Target, an SRPBCC family protein from Nitrosopumilales: MQVTVKQTVNASADKIWEILRTFDKVETYISMVTKTELDGQGVGSQRTCTAMNPDGSTSKIVEKLDYLNDDEKTMKISIIDGPLPLNSAVVTIKVGVLEDNKTELEFDAIFDPKPGAEEELKKGFQGVFQAAAQGLEKLAN

Starting design, a 70-residue minibinder: SEEEEEEAALSSLSRRSLYILLKFLFAMAAALGEEELEEFRSAYSETYRAIKSGDPSAASLLRRMVRRFS

Predicted starting complex, target first:
Amino acid sequence: MQVTVKQTVNASADKIWEILRTFDKVETYISMVTKTELDGQGVGSQRTCTAMNPDGSTSKIVEKLDYLNDDEKTMKISIIDGPLPLNSAVVTIKVGVLEDNKTELEFDAIFDPKPGAEEELKKGFQGVFQAAAQGLEKLAN
Amino acid sequence: SEEEEEEAALSSLSRRSLYILLKFLFAMAAALGEEELEEFRSAYSETYRAIKSGDPSAASLLRRMVRRFS
């Protein structure tokens, strides 16, 4: 199952990429996230994102950096642990230069949902990617 | 019907899974306009309470949120 979000933002592609390539501090551009804990550096490193549930409890999502290419401004991330009702998920992020201060952010999720969660996961990924694009735009300005 | 089968599959998920899906759907709010956002918050609260209380309508409410705001 696949979801793709492309969003044009009014920010420098280099600034956005410098934020993303650290594989850290996700809370600075996704408001649902309250904490990011990075273990390792570069490809093979893992980050644990803490997200706030509506009841005040937290959920943790562990993600592994599978691919990082600075020339392409492309990264690939796999979700390796967490509470989401899915069997696997890989997210590709690409930062495309349009103009000096105009960037196309592309987020792509390929995931294997558990039965019954298909629509909710698809819409959730769409929402998180749109929120990330808006947060990155704001943070890079 | 296809809708009944999909809702039955969603209903087979644990309360914890329904909570997590509801939280994940909160990210949808970033794409909503002001008027839709008020409506979304109301639907979110209703669905959250249904999940918390074990109300059999919880899955139906969650599915309606996805379809109403997509």

The site lay between a target helix spanning A117 to Q134, the P83–P85 loop, and the strands and turn around N53 and P54. The binder's second helix lay across a largely nonpolar patch including target M32, L84, F125 and V128, while its fourth faced the charged E119, E120 and K123. All structures and effects came from comparing computed models, and none was measured.

## Candidate 1: R67K

Binder R67, in the fourth helix, formed a salt bridge with target E119. The R67K mutation was predicted to spare affinity, and the starting design remained the running best. Lysine kept the positive charge, but its placement was too uncertain to show whether the bridge survived.

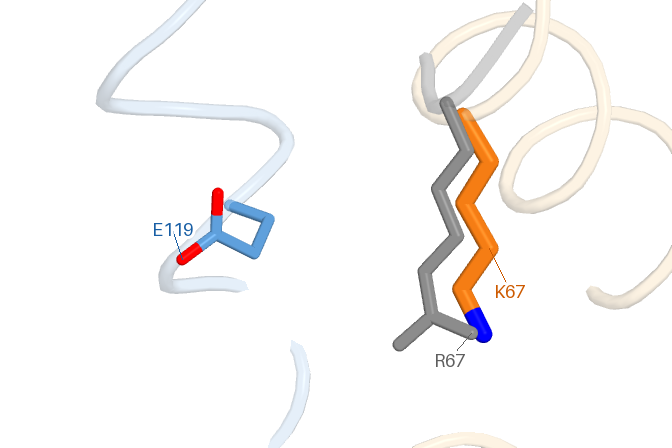
R67K beside target E119, with the old side chain gray, the new one orange and target residues blue. Each close-up shows one of several predicted models, with close polar atoms joined by dashes; the text counts only contacts that most of the models share.

## Candidate 2: V66R

Binder V66 packed against target E119, E120 and K123. In the V66R variant, the predicted hold was weaker, and the edit was dropped. No reliable pose emerged; despite the nearby acids, arginine may have been too long for this spot.

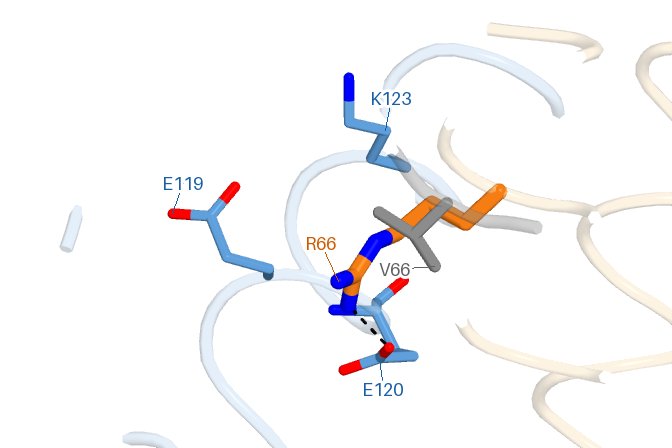
V66R with target E119, E120 and K123.

## Candidate 3: L62N

One turn earlier, binder L62 rested on target E120. L62N underperformed the running best in the prediction and was discarded. The binding geometry was unresolved, but asparagine would offer less nonpolar surface to the glutamate's stem and generally suits helices poorly.

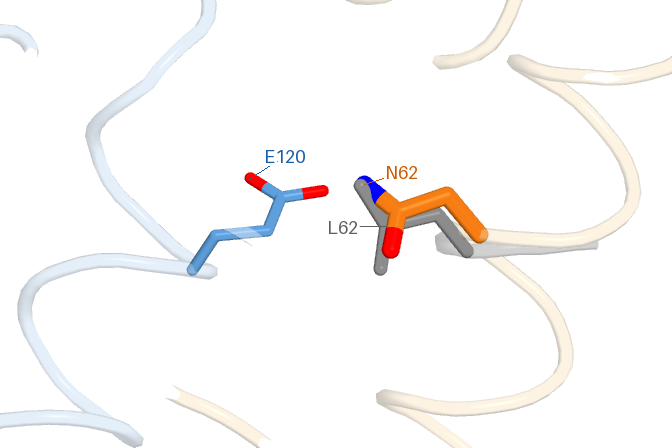
L62N with target E120.

## Candidate 4: K23M and Y48F

Binder K23, in the second helix, touched target M32 and hydrogen-bonded to the M52 backbone; Y48, in the third, lay against target P54. Together, the edits boosted predicted affinity and were carried forward. M23 packed on target N53 and P54, and F48 on P54 and D55. Less polar side chains may have fitted this turn better, though neither edit was tested alone.

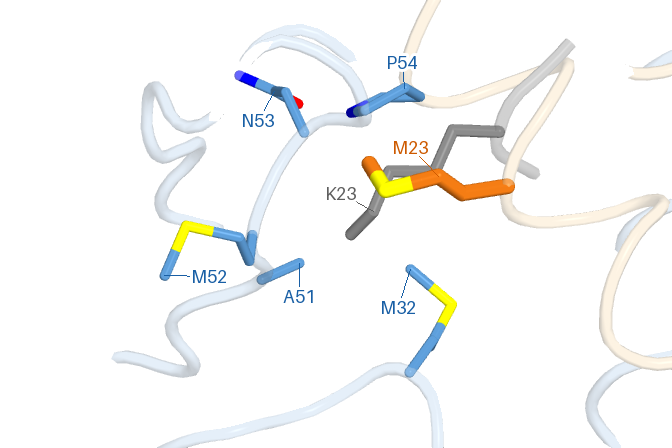
K23M with target M32, A51, M52, N53 and P54.

## Candidate 5: Y19E

Binder Y19, in the second helix, covered target N53, P54 and D55. With Y19E, the modelled hold was stronger, giving a new running best. E19 only grazed N53, and binder M23 lost P54, but binder S17 gained target P85 and binder K52 formed a salt bridge with target D55. Removing the bulky ring may have let the binder settle differently.

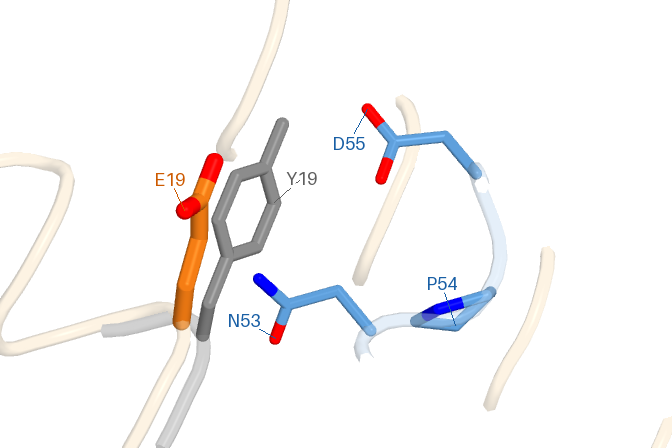
Y19E with target N53, P54 and D55.

## Candidate 6: F24M

Binder F24 sat centrally, against target L84, G124, F125 and V128. F24M outperformed the running best in the prediction and was kept. Methionine preserved those contacts and also reached target M32, suggesting that a flexible nonpolar chain followed this hollow better than a rigid ring.

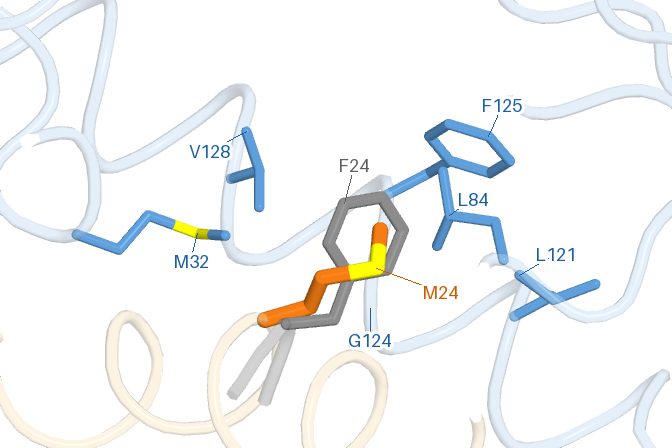
F24M with target M32, L84, L121, G124, F125 and V128.

## Candidate 7: L25V, A30S and V66L

Binder L25 packed on target K123, A30 brushed Q134, and V66 lay against E119, E120 and K123. The combination severely compromised predicted affinity and was dropped. No dependable pose was found. Shortening residue 25 or enlarging residue 66 could have upset the packing around K123, but the cause was not isolated.

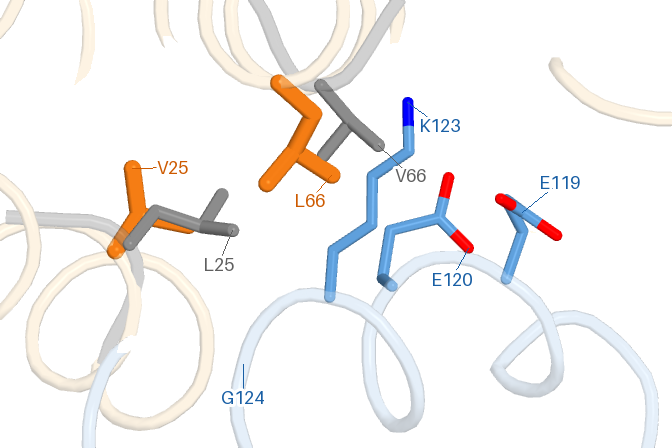
V66L and L25V with target E119, E120, K123 and G124.

## Candidate 8: M24Q and S70G

Binder M24 filled the nonpolar hollow, while the terminal S70 touched target K123. In this variant the predicted hold was far weaker, and neither edit was kept. The pose was uncertain. Burying a polar amide among nonpolar residues would plausibly be costly, though S70G may also have contributed.

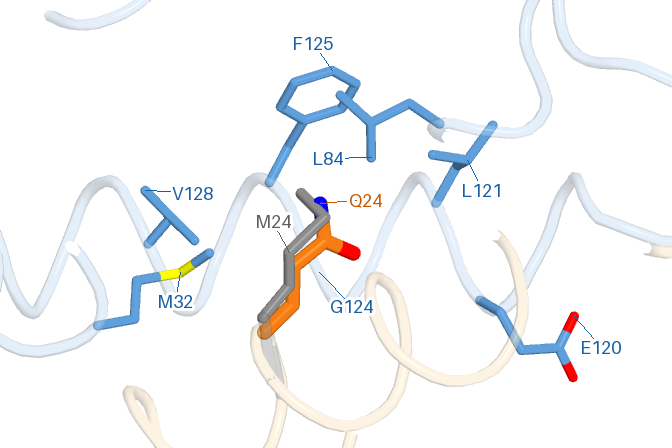
M24Q, laid onto the earlier design's pose, with target M32, L84, E120, L121, G124, F125 and V128.

## Candidate 9: E19K

In the running best, binder E19 now hydrogen-bonded to target N53. E19K roughly matched that design in the prediction, so glutamate stayed. Lysine skimmed target N53 and S57, and binder R16 lost a hydrogen bond to the target T58 backbone. Tolerance of either charge suggested that the earlier gain came from removing tyrosine.

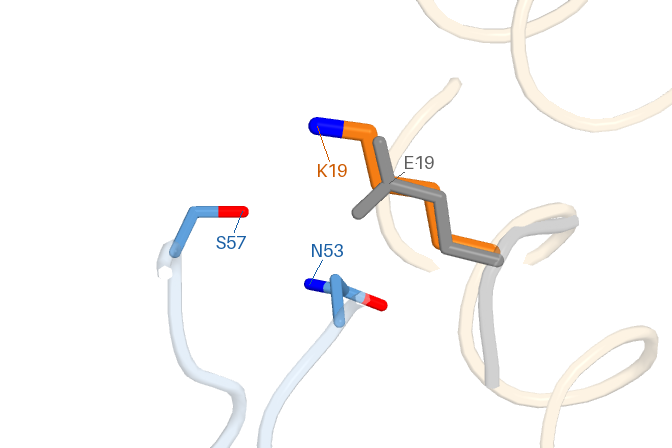
E19K with target N53 and S57.

## Candidate 10: S17L

Binder S17, early in the second helix, hydrogen-bonded to the target P83 backbone and packed on P85. The S17L mutation sharply reduced predicted affinity and was discarded. The model could not place this binder confidently. Leucine lacks the hydroxyl and probably crowded the loop.

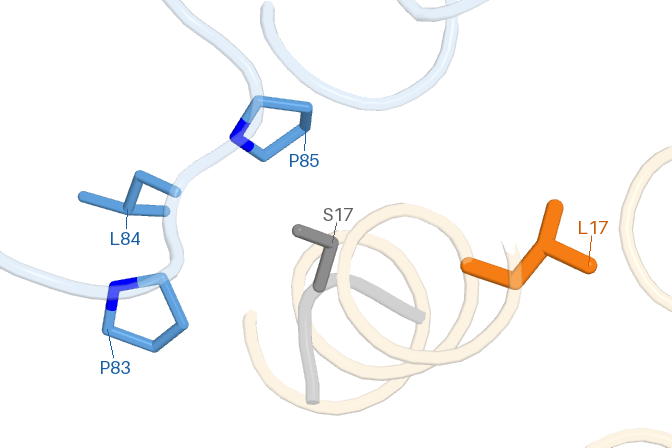
S17L, laid onto the earlier design's pose, with target P83, L84 and P85.

## Candidate 11: R63F

Binder R63, in the fourth helix, hydrogen-bonded to the target G116 backbone and paired with E120. With R63F, the modelled hold was essentially unchanged, and arginine was retained. F63 made only glancing contact with E120, and binder R16 lost target T58. Binder R67 switched its salt bridge from target E119 to E120, perhaps compensating.

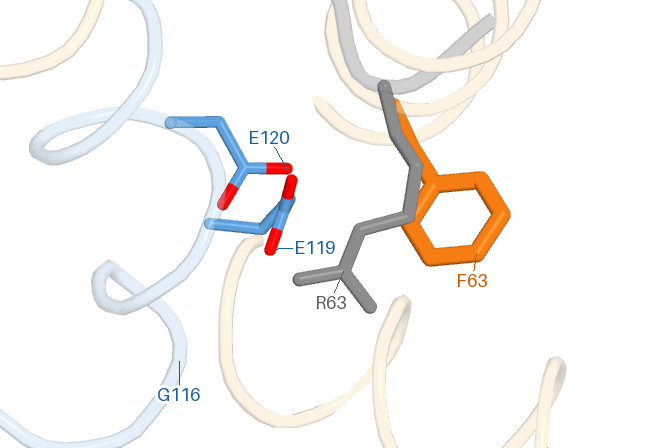
R63F with target G116, E119 and E120.

## Candidate 12: M28L and V66T

Binder M28 by now had no consistent target contact, while V66 still lay against target E119, E120 and K123. The pair outperformed the running best in the prediction and was adopted. L28 packed on target K123 and G127; T66 kept valine's contacts and added a hydrogen bond to E120. Threonine offers a hydroxyl at about valine's size, which plausibly suited this charged surface, but either edit could have supplied the gain.

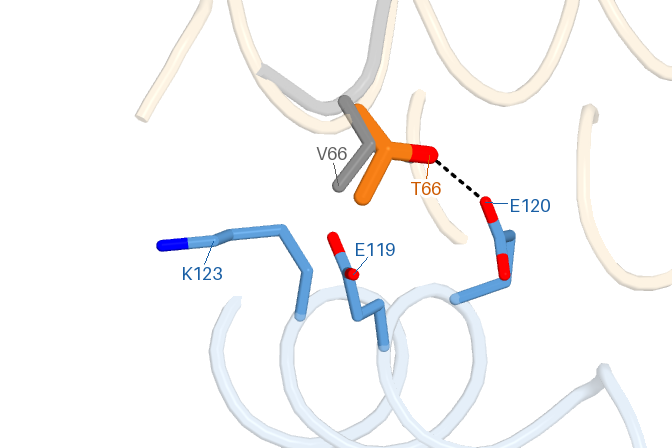
V66T with target E119, E120 and K123.

## Candidate 13: S14P, R16K and M23N

Binder S14, in the loop before the second helix, made no lasting target contact. R16 lightly touched target T58, S59 and P83, and M23 packed on A51, M52 and N53. These edits together raised predicted affinity and were carried forward.

K16 hydrogen-bonded to the target T58 backbone and N23 to target N53, while P14 stayed clear of the target, possibly stiffening the loop. Farther along, binder A31 gained target Q130 and Q134, although binder A27 lost G127. The new hydrogen bonds may have helped seat the helix, but the edits' contributions could not be separated.

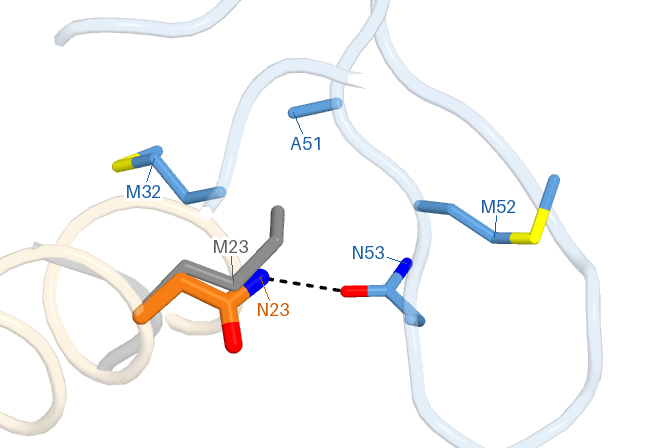
M23N with target M32, A51, M52 and N53.

## Candidate 14: K52N

Binder K52, in the third helix, formed a salt bridge with target D55. In the K52N variant the predicted hold was weaker, so lysine stayed. The shorter, neutral asparagine scarcely reached D55, and losing the charge pair was the likely cost.

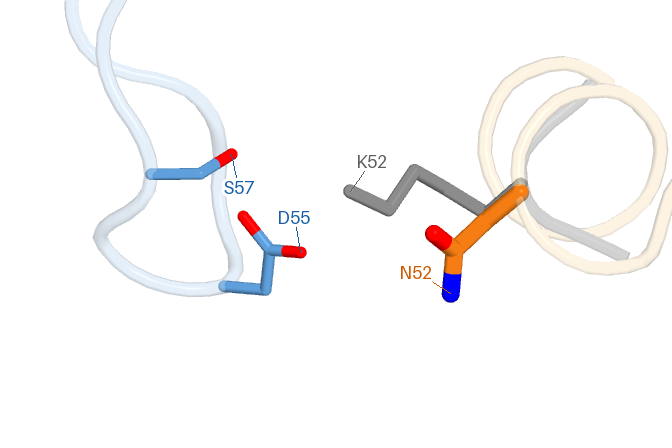
K52N with target D55 and S57.

## Candidate 15: A9F, L28Q and F48S

Binder A9, in the first helix, touched target P115; L28 packed on K123, Q126 and G127; and F48 covered N53, P54 and D55. This set fell far below the running best in the prediction and was dropped. F9 spread over target K114, P115 and G116, but Q28 retained only G127, S48 hardly met P54, and binder S17 lost P85. The lost nonpolar packing may have outweighed any gain, or F9 may itself have displaced the binder.

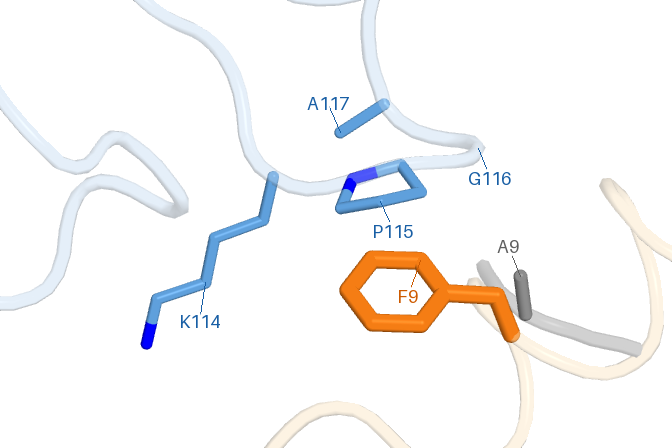
A9F with target K114, P115, G116 and A117.

## Candidate 16: I20V

Binder I20, in the second helix, packed against target M32, P83 and L84. The I20V mutation left predicted affinity about the same and was not adopted. Valine lost M32, and binder E19 stopped packing on target N53. The retained P83 and L84 contacts apparently sufficed.

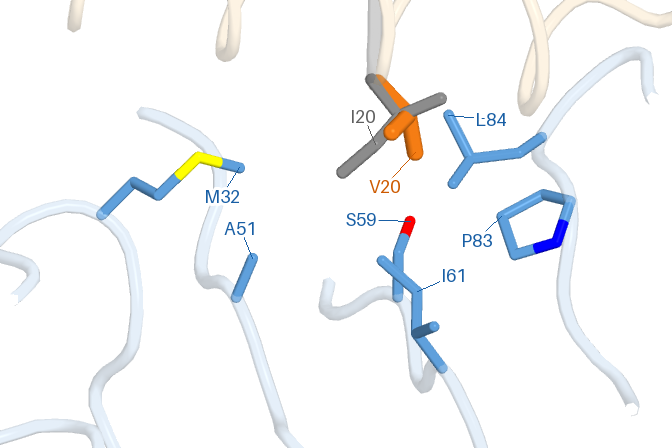
I20V with target M32, A51, S59, I61, P83 and L84.

## The final design

Candidate 13 was the best overall, with a confidently modelled interface and a far better predicted hold than the starting design. Relative to the start, it carried S14P, R16K, Y19E, K23N, F24M, M28L, Y48F and V66T.

Final sequence: SEEEEEEAALSSLPRKSLEILLNMLFALAAALGEEELEEFRSAYSETFRAIKSGDPSAASLLRRMTRRFS

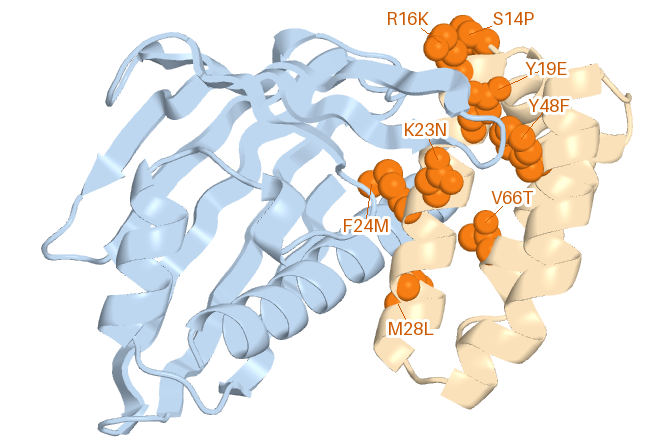
The final complex, with the target pale blue, the binder pale orange and side chains that differ from the start as orange spheres.

## What this target wants

The predictions favored a nonpolar face on the binder's second helix: methionine at 24 against target M32, L84, F125 and V128, with isoleucine or valine at 20 beside it. Leucines at 21, 25 and 28 and phenylalanine at 48 extended the packing, though none was tested alone.

Around that core, they favored serine at binder position 17 against the target's P83–P85 loop, lysine at 52 opposite target D55, and either glutamate or lysine at 19. Lysine at 16, asparagine at 23 and compact threonine at 66 supplied hydrogen bonds, but were supported only in combinations. Binder R63 and R67 paired with the target's acids, yet each tolerated the replacement tried.

The predictions argued against tyrosine at 19, leucine at 17, asparagine at 52 or 62, and arginine at 66. Less certainly, since other edits came with them, they also disfavored polar replacements at 24, 28 and 48.